Q: How can an antibody grip a helical surface where oily and aromatic side chains lie among charged ones, given that burying a charge without a partner is costly? The target is the bacterial antitoxin epsilon, and the binder is an antibody Fv.

Target sequence: MKLDYRKTFEIEIINEFQSAIHSKMLNFVLNNKFDKSDSKNPQTNLLNQLSNMNQINLFKLSLEELEAYHEYLRAIKKYADSIT

Starting Fv: VH: QLQLQESGPGLVKPSETLTLTCTVSGGSISSGVSYFVWIRQPPGKGLEWIGHIFRSGIAYYNPSLKSRVTVSVDTSKNQFSLKLNSVAATDTALYYCARLIVEDDGKYKMIWGQGTLVTVSS VL: QSALTQPASVSGSPGQSITISCTGTSSNIGRYNYVSWYQQHPGKAPELMIYKVSRRSSGVSDRFSGSKSGNTASLTISGLQAEDEADYYCSSSSSSNNEVFGGGTKLTVL

Backbone model:
């Protein structure tokens, strides 16, 4: 079954954006030698949150849910920028 | 600067196959969100969507053309292509390739080729 | 016939606001929030101005705004300038996995 092209586009946008934020946070955590198990460290906490979000099955989301998720990721990026 | 340029024949005989190639320069079609479009415009008339394709190879076509059209992408050549079978006089048009890009701030931007005129005539 | 109906022409004076309509059906404009507006100057490729009903493409002036109500979408151009003189096309999703265009509107700035 061919997915609605609008959903396909949103999924590609989400995947690209999510991967970029995750890579940025991973590199920052590694370069600063943060303890990934330290629950008080906002950088490692965000990295863990991003890793959990990568497991969401985007193909099960509606177009409206995908658009909302994309907006949420933009807010996450702003936060990530503020703590790196 | 990212640029798109259509190439292919300007004249095609009826019943033959039209093949057009869009070459991307100033940036890779493999990076970012890749959404590549073919649109045509008969002389003095409006725009008609032909189809579009994602970097993954998933393509979508105008139902009125679906039986005759194929769109493809070749990331190693930084190109995407249109093939239209069994052309007729009604396929005479200015053919545009385009790429939809999502900027860092989430806004869309569409980059167009200059267009190439294809005439179908005996 | 175009799947979306636009007026053939509209006109306005510099500094005024004008609105271009795009009427479809409950199967396209009425169903989806996927309306785009394109500007095309003579001899040039179209340019995307508005997408998803009301969002401006990157670099597009805030003089351009979009909206829809029911089966009709609207492009509003405020503070008309000479360079706004062009053809304007709307587009929408007409059914699952199909894009349709309006017939175009010629805007004249008097």
């Amino acid at each position: 079954m061919k997915l609605d092209y609008r959903k396909t586009f949103e999924i590609e946008i989400i995947n690209e954006f999510q991967s970029a934020i995750h890579s940025k946070m991973l590199n920052f955590v590694l370069n600063n030698k943060f303890d990934k198990s330290d629950s008080k460290n906002p950088q490692t906490n965000l990295l863990n949150q991003l890793s959990n979000m990568n497991q969401i099955n985007l193909f099960k989301l509606s177009l409206e849910e995908l658009e909302a998720y994309h907006e949420y990721l933009r807010a996450i990026k702003k936060y990530a920028d503020s703590i790196t | 600067q990212l640029q798109l340029q259509e190439s292919g024949p300007g004249l095609v005989k009826p019943s033959e196959t039209l093949t057009l190639t869009c070459t991307v320069s100033g940036g890779s079609i493999s990076s970012g969100v890749s959404y590549f479009v073919w649109i045509r415009q008969p002389p003095g008339k409006g725009l008609e969507w032909i189809g579009h394709i994602f970097r993954s190879g998933i393509a979508y076509y105008n139902p009125s053309l679906k039986s005759r059209v194929t769109v493809s992408v070749d990331t190693s050549k930084n190109q995407f292509s249109l093939k239209l079978n069994s052309v007729a006089a009604t396929d005479t048009a200015l053919y545009y390739c385009a790429r939809l890009i999502v900027e860092d701030d989430g806004k869309y931007k569409m980059i167009w080729g200059q267009g190439t005129l294809v005439t179908v005539s005996s | 016939q175009s799947a979306l109906t636009q007026p053939a022409s509209v006109s306005g004076s510099p500094g005024q606001s004008i609105t271009i309509s795009c009427t479809g059906t409950s199967s396209n404009i009425g169903r989806y929030n996927y309306v785009s507006w394109y500007q095309q100057h003579p001899g040039k490729a179209p340019e995307l101005m508005i997408y998803k009903v009301s969002r401006r493409s990157s670099g597009v002036s805030d003089r351009f705004s979009g909206s829809k109500s029911g089966n009709t979408a609207s492009l509003t151009i405020s503070g008309l300038q000479a360079e706004d003189e062009a053809d304007y096309y709307c587009s929408s999703s007409s059914s699952s996995n199909n894009e349709v265009f309006g017939g175009g509107t010629k805007l004249t700035v008097l």

A: It has to cover the nonpolar groups while replacing the water that the charges lose. All structures and binding effects here are computational predictions, with no experimental measurements behind them. H: and L: mark the antibody's heavy and light chains, and target residues have no prefix. Numbering runs sequentially along each chain, without a standard antibody scheme. Each trial is compared with the parent, the best design so far.

Q: The first trial combines H:Y35A and H:Y60N. What do those tyrosines touch, and what happens?

A: H:Y35 rests against F9. H:Y60 lies against K2 and Y5 and hydrogen-bonds to T8 and the L3 backbone. The pair is disfavored by the calculation. No reliable binding arrangement emerges, so lost aromatic packing is only a plausible explanation.

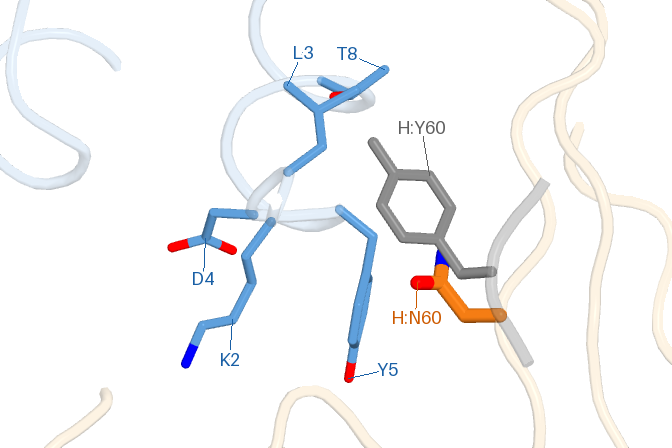
H:Y60N is shown with K2, L3, Y5 and T8, with the old side chain gray, the new one orange and target residues blue. Throughout, dashed lines are the polar contacts of just the one model drawn; the discussion ignores those that don't recur across predictions.

Q: What about H:G32H, in CDR-H1?

A: The glycine only grazes E16, and computed binding is essentially unchanged, so the parent stays. The histidine finds no lasting partner, which may explain this, although hydrogen bonds appear elsewhere, from L:Y34 to E10 and from the L:S94 backbone to R6.

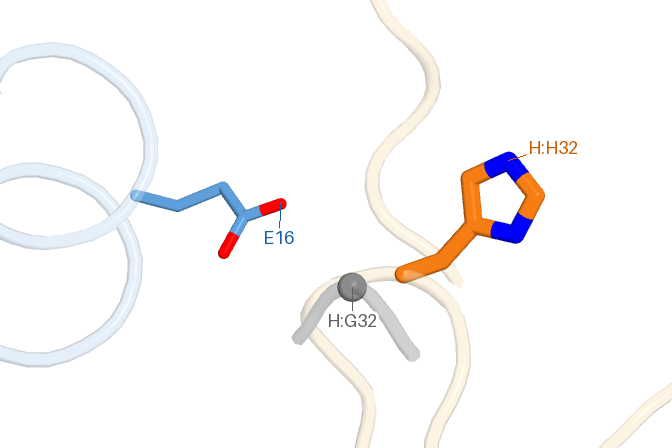
H:G32H is shown with E16.

Q: How do H:I58T and H:Y60F fare together in CDR-H2?

A: H:I58 has no stable contact, while H:Y60 touches K2, L3, Y5 and T8. This variant is predicted to bind more tightly and becomes the parent. H:T58 nestles against E12 and hydrogen-bonds to it, and H:F60 gives up the tyrosine's hydrogen bonds to lie across Y5, T8, F9 and E12. The H:S34 backbone also gains a bond to E16. A hydroxyl beside the carboxylate and a plain ring beside the aromatics probably suit this helix, though this trial cannot separate their effects.

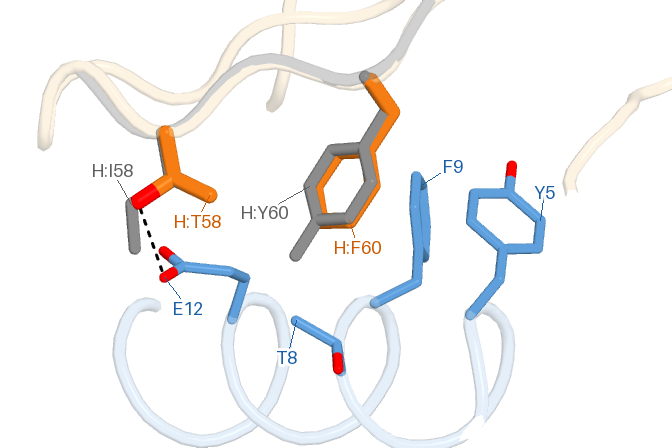
H:I58T and H:Y60F are shown with Y5, T8, F9 and E12, the old binder overlaid on the new pose.

Q: What comes of H:T58R with L:E99L?

A: H:T58 bonds to E12, and L:E99, in CDR-L3, hydrogen-bonds to Y5 and forms a salt bridge with R6. Computed binding goes down. The arginine pairs with E12 and touches T8, but the leucine makes no lasting contact, and H:S34 and H:F54 let go of E16. The new salt bridge apparently fails to repay those losses.

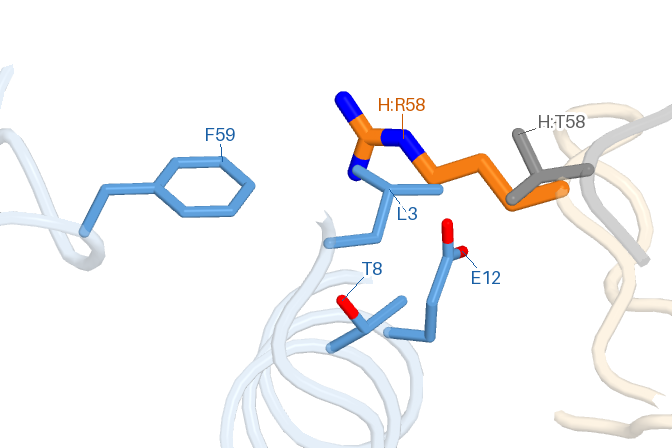
H:T58R is shown with L3, T8, E12 and F59, the old binder overlaid on the new pose.

Q: And H:R55L with L:N97Y?

A: H:R55, in CDR-H2, forms a salt bridge with E16, while L:N97 only brushes Y5 in this parent. The combination is expected to hurt. Leucine merely skims E16, and tyrosine engages Y5 no better than asparagine. Depriving E16 of its positive partner is a likely cost, even though L:K52 gains salt bridges to E10 and E67.

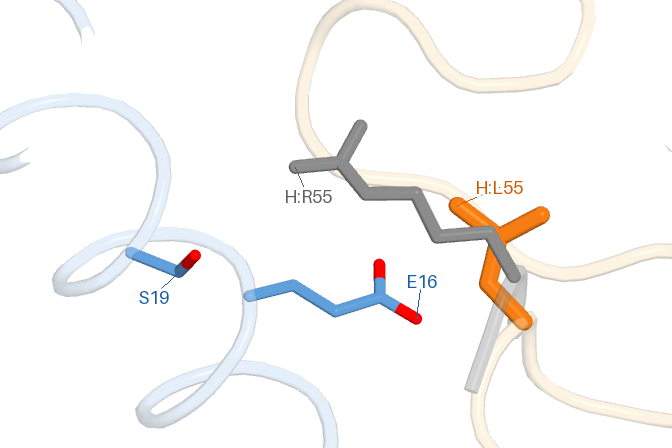
H:R55L is shown with E16 and S19.

Q: Suppose CDR-H2 takes H:F54Y and H:S56R?

A: H:F54 sits against F9, E12, I13 and E16, and H:S56 hydrogen-bonds to E12. The calculation strongly disfavors this pair. The tyrosine bonds to the F9 backbone and the arginine bridges E12 and E16, but the pose shifts, separating H:Y35 from I13 and H:H52 from F9. Attractive polar contacts seem to come at the expense of central packing.

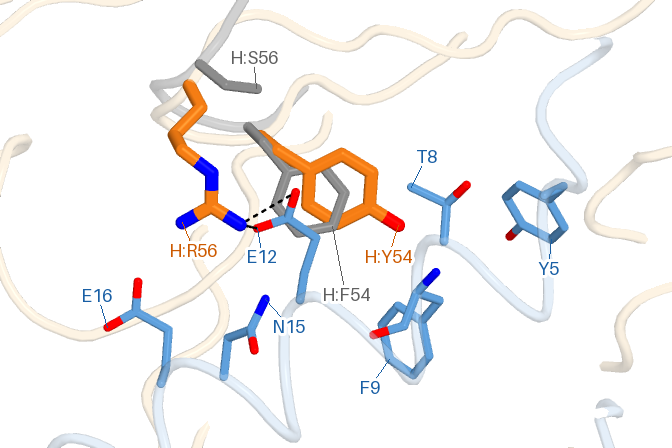
H:F54Y and H:S56R are shown with T8, F9, E12 and E16, the old binder overlaid on the new pose.

Q: What do H:K107S in CDR-H3 and L:S57P in CDR-L2 do?

A: Neither original residue has a stable contact with the target. Computed binding goes up, and both mutations join the parent. The replacements make no stable contact either. Elsewhere H:V33 gains packing against I13, while some contacts fade, including the salt bridge from L:R55 to E71. The contacts do not explain the gain; altered loop shape is one possibility.

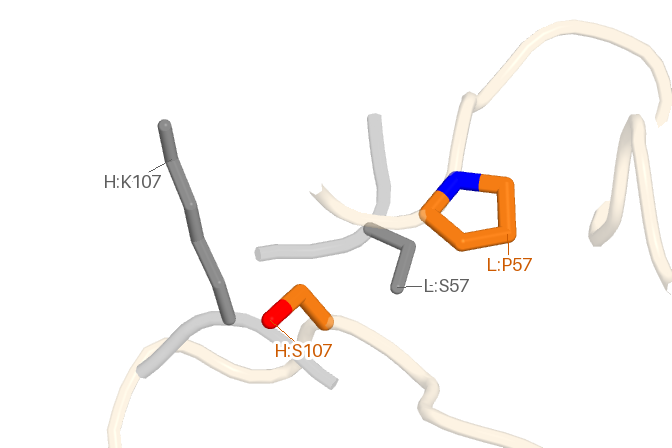
H:K107S and L:S57P are shown with no target residue near enough to draw.

Q: What if H:T58I alone restores the starting isoleucine?

A: The threonine both touches and hydrogen-bonds to E12. The reversion is predicted to bind more weakly. Isoleucine has no hydroxyl and hardly reaches E12. This isolates a benefit of threonine, probably its compact polar fit against the carboxylate.

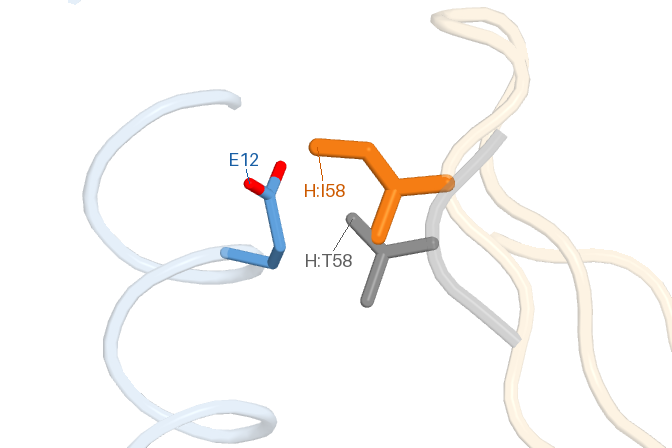
H:T58I is shown with E12.

Q: How about H:F54Y with H:R55Y?

A: H:F54 covers F9, E12 and I13, and H:R55 pairs with E16. Computed binding drops sharply, and no trustworthy pose remains to interpret. Both trials containing H:F54Y fare badly, suggesting that its hydroxyl is unwelcome, but each includes another mutation, here one that removes a positive charge.

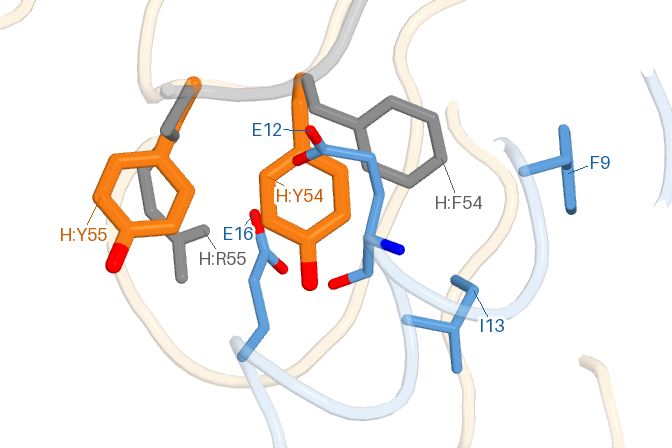
H:F54Y and H:R55Y are shown with F9, E12, I13 and E16, the variant overlaid on the parent's pose.

Q: What is the prediction for H:T58Y with H:D104F?

A: H:T58 holds E12, while H:D104, in CDR-H3, forms a salt bridge with K77 but lies near the like-charged D81. These mutations are expected to hurt. The tyrosine turns to L3, T8 and F59, and the phenylalanine meets F17, A20, I21 and K77. The added nonpolar contact may not offset the lost polar pairings, or H:F54 leaving I13.

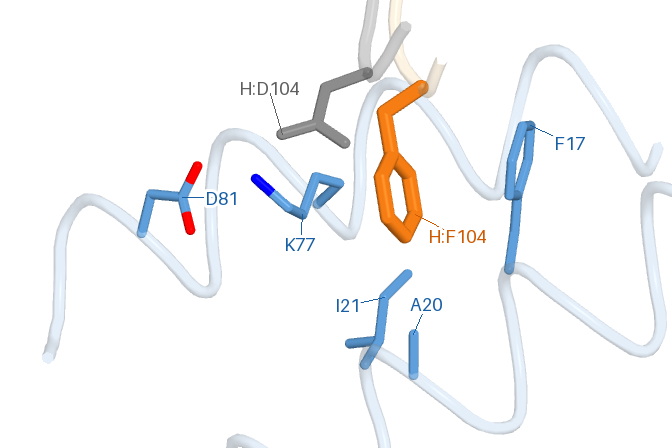
H:D104F is shown with F17, A20, I21, K77 and D81.

Q: And H:R55K together with H:T58I?

A: In the parent, the arginine pairs with E16 and the threonine bonds to E12. Weaker binding is predicted. Lysine keeps the salt bridge, while isoleucine touches E12 without bonding to it. Since H:T58I is disfavored alone, it could account for the result, leaving the effect of lysine unresolved.

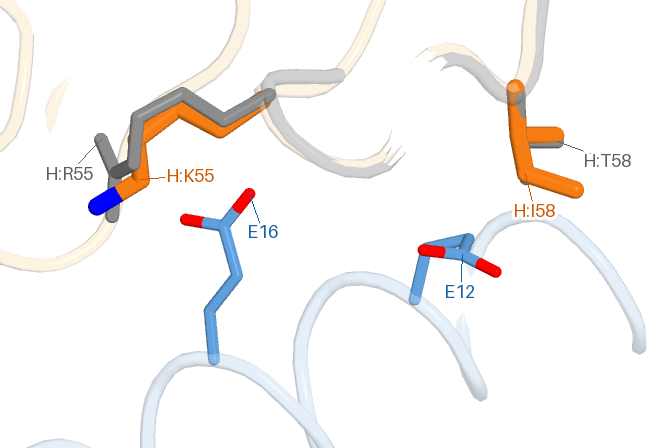
H:R55K and H:T58I are shown with E12 and E16.

Q: What does L:N98W do in CDR-L3?

A: The asparagine lies against Y5. Its replacement is expected to hurt greatly. Tryptophan finds no stable contact, and although the L:S95 backbone gains a bond to Y5, the hydrogen bonds from H:H52 to Y5 and H:S34 to E16 disappear, along with H:V33 packing against I13. The bulky ring may unsettle the wider interface.

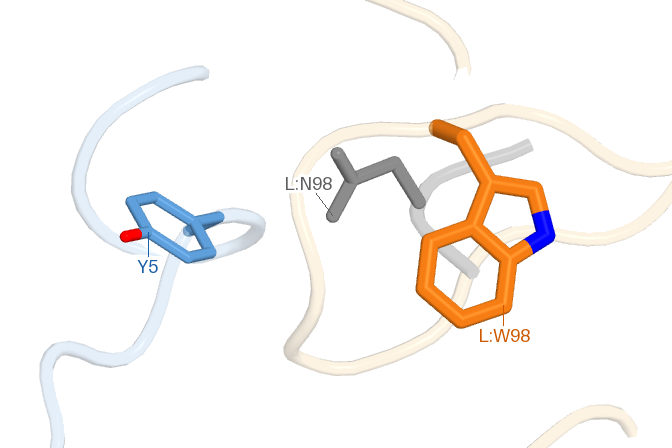
L:N98W is shown with Y5.

Q: What about H:L100G, in CDR-H3?

A: This leucine touches F9 in the starting design but has no lasting contact in the present parent. The mutation is favored by the calculation and is carried forward. Glycine has no target partner either; H:H52 gains packing against Y5, while H:F60 loses F9. Extra room or flexibility might help, but the contacts offer no clear explanation.

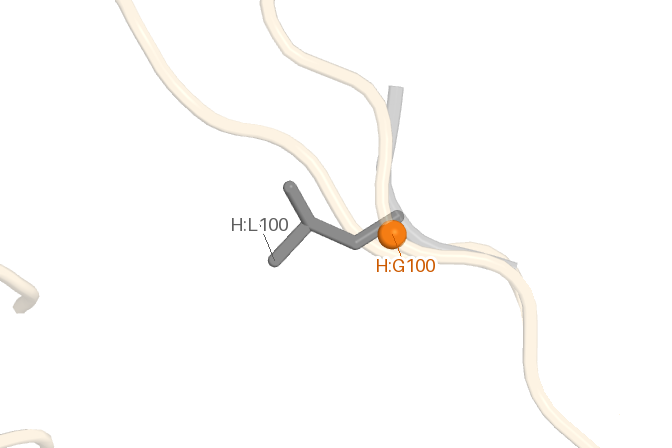
H:L100G is shown with no target residue near enough to draw.

Q: How does H:V33L with L:E99N turn out?

A: H:V33, in CDR-H1, fits against I13, E16 and F17, and L:E99 engages Y5 and R6. Computed binding falls steeply. Leucine loses I13, and asparagine keeps a hydrogen bond to Y5 but cannot form the R6 salt bridge. Both disfavored variants at L:E99 lack that bridge, which suggests the charge matters, though neither isolates it.

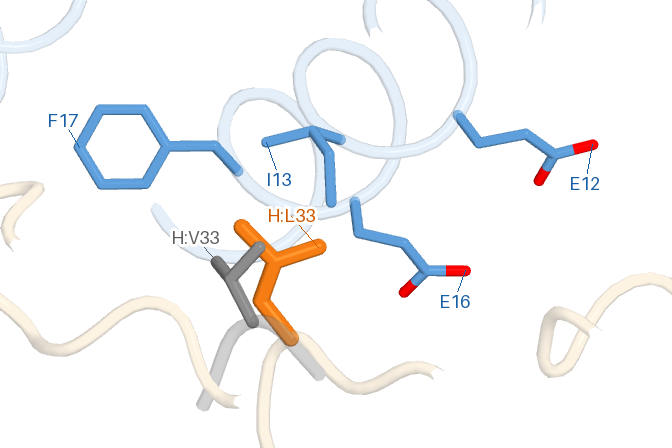
H:V33L is shown with E12, I13, E16 and F17.

Q: What happens with H:F60Y and L:S93W?

A: H:F60 rests on Y5 and T8, and L:S93, in CDR-L3, touches and hydrogen-bonds to R6. This variant is predicted to bind much more weakly. Tyrosine adds a bond to T8 and tryptophan lies against Y5 and R6, but R6 loses both the serine's hydrogen bond and its salt bridge with L:E99. Covering that charge while stripping away its partners is the likely problem.

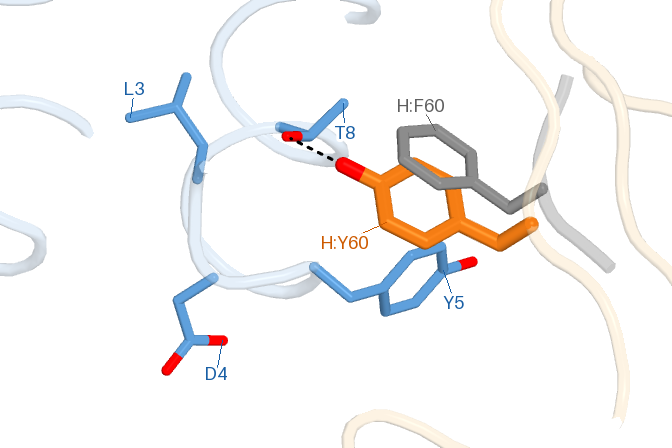
H:F60Y is shown with L3, D4, Y5 and T8.

Q: Which design is best overall?

A: It carries H:I58T, H:Y60F, H:L100G, H:K107S and L:S57P. It is predicted to bind far more tightly than the starting design, with moderate confidence in the modelled interface.

Final Fv: VH: QLQLQESGPGLVKPSETLTLTCTVSGGSISSGVSYFVWIRQPPGKGLEWIGHIFRSGTAFYNPSLKSRVTVSVDTSKNQFSLKLNSVAATDTALYYCARGIVEDDGSYKMIWGQGTLVTVSS VL: QSALTQPASVSGSPGQSITISCTGTSSNIGRYNYVSWYQQHPGKAPELMIYKVSRRPSGVSDRFSGSKSGNTASLTISGLQAEDEADYYCSSSSSSNNEVFGGGTKLTVL

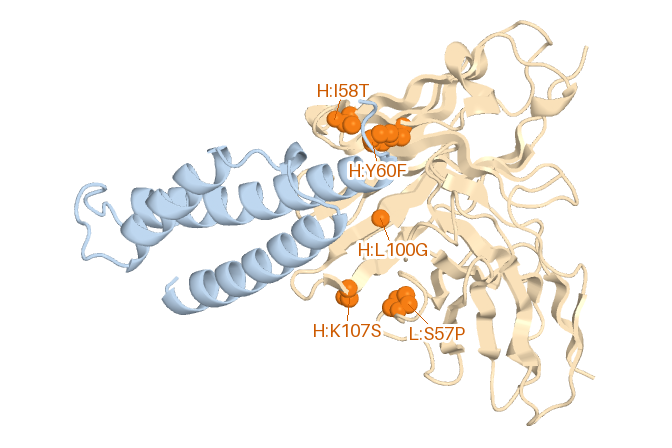
The final complex is shown with the target pale blue, the binder pale orange and the side chains that differ from the start as orange spheres.

Q: What does this target want from a binder, then?

A: The predictions favor a snug nonpolar center with partners for the surrounding charges. Aromatic rings at H:Y35, H:H52, H:F54 and H:F60, with compact valines at H:V33 and H:V102, cover Y5, F9, I13 and F17. Small hydroxyl side chains at H:S56 and H:T58 serve E12, and a positive charge at H:R55 meets E16. R6 takes the small polar L:S93 and the acidic L:E99, while H:D104 pairs with K77 and L:R31 with D4.

Single mutations give the clearest support to H:T58, H:G100 and keeping L:N98 over tryptophan; the other preferences rest on paired mutations or modelled contacts. The predictions argue against tryptophan at L:S93 or L:N98, trading salt bridges for nonpolar bulk, and adding polar contacts that displace the packing on F9 and I13.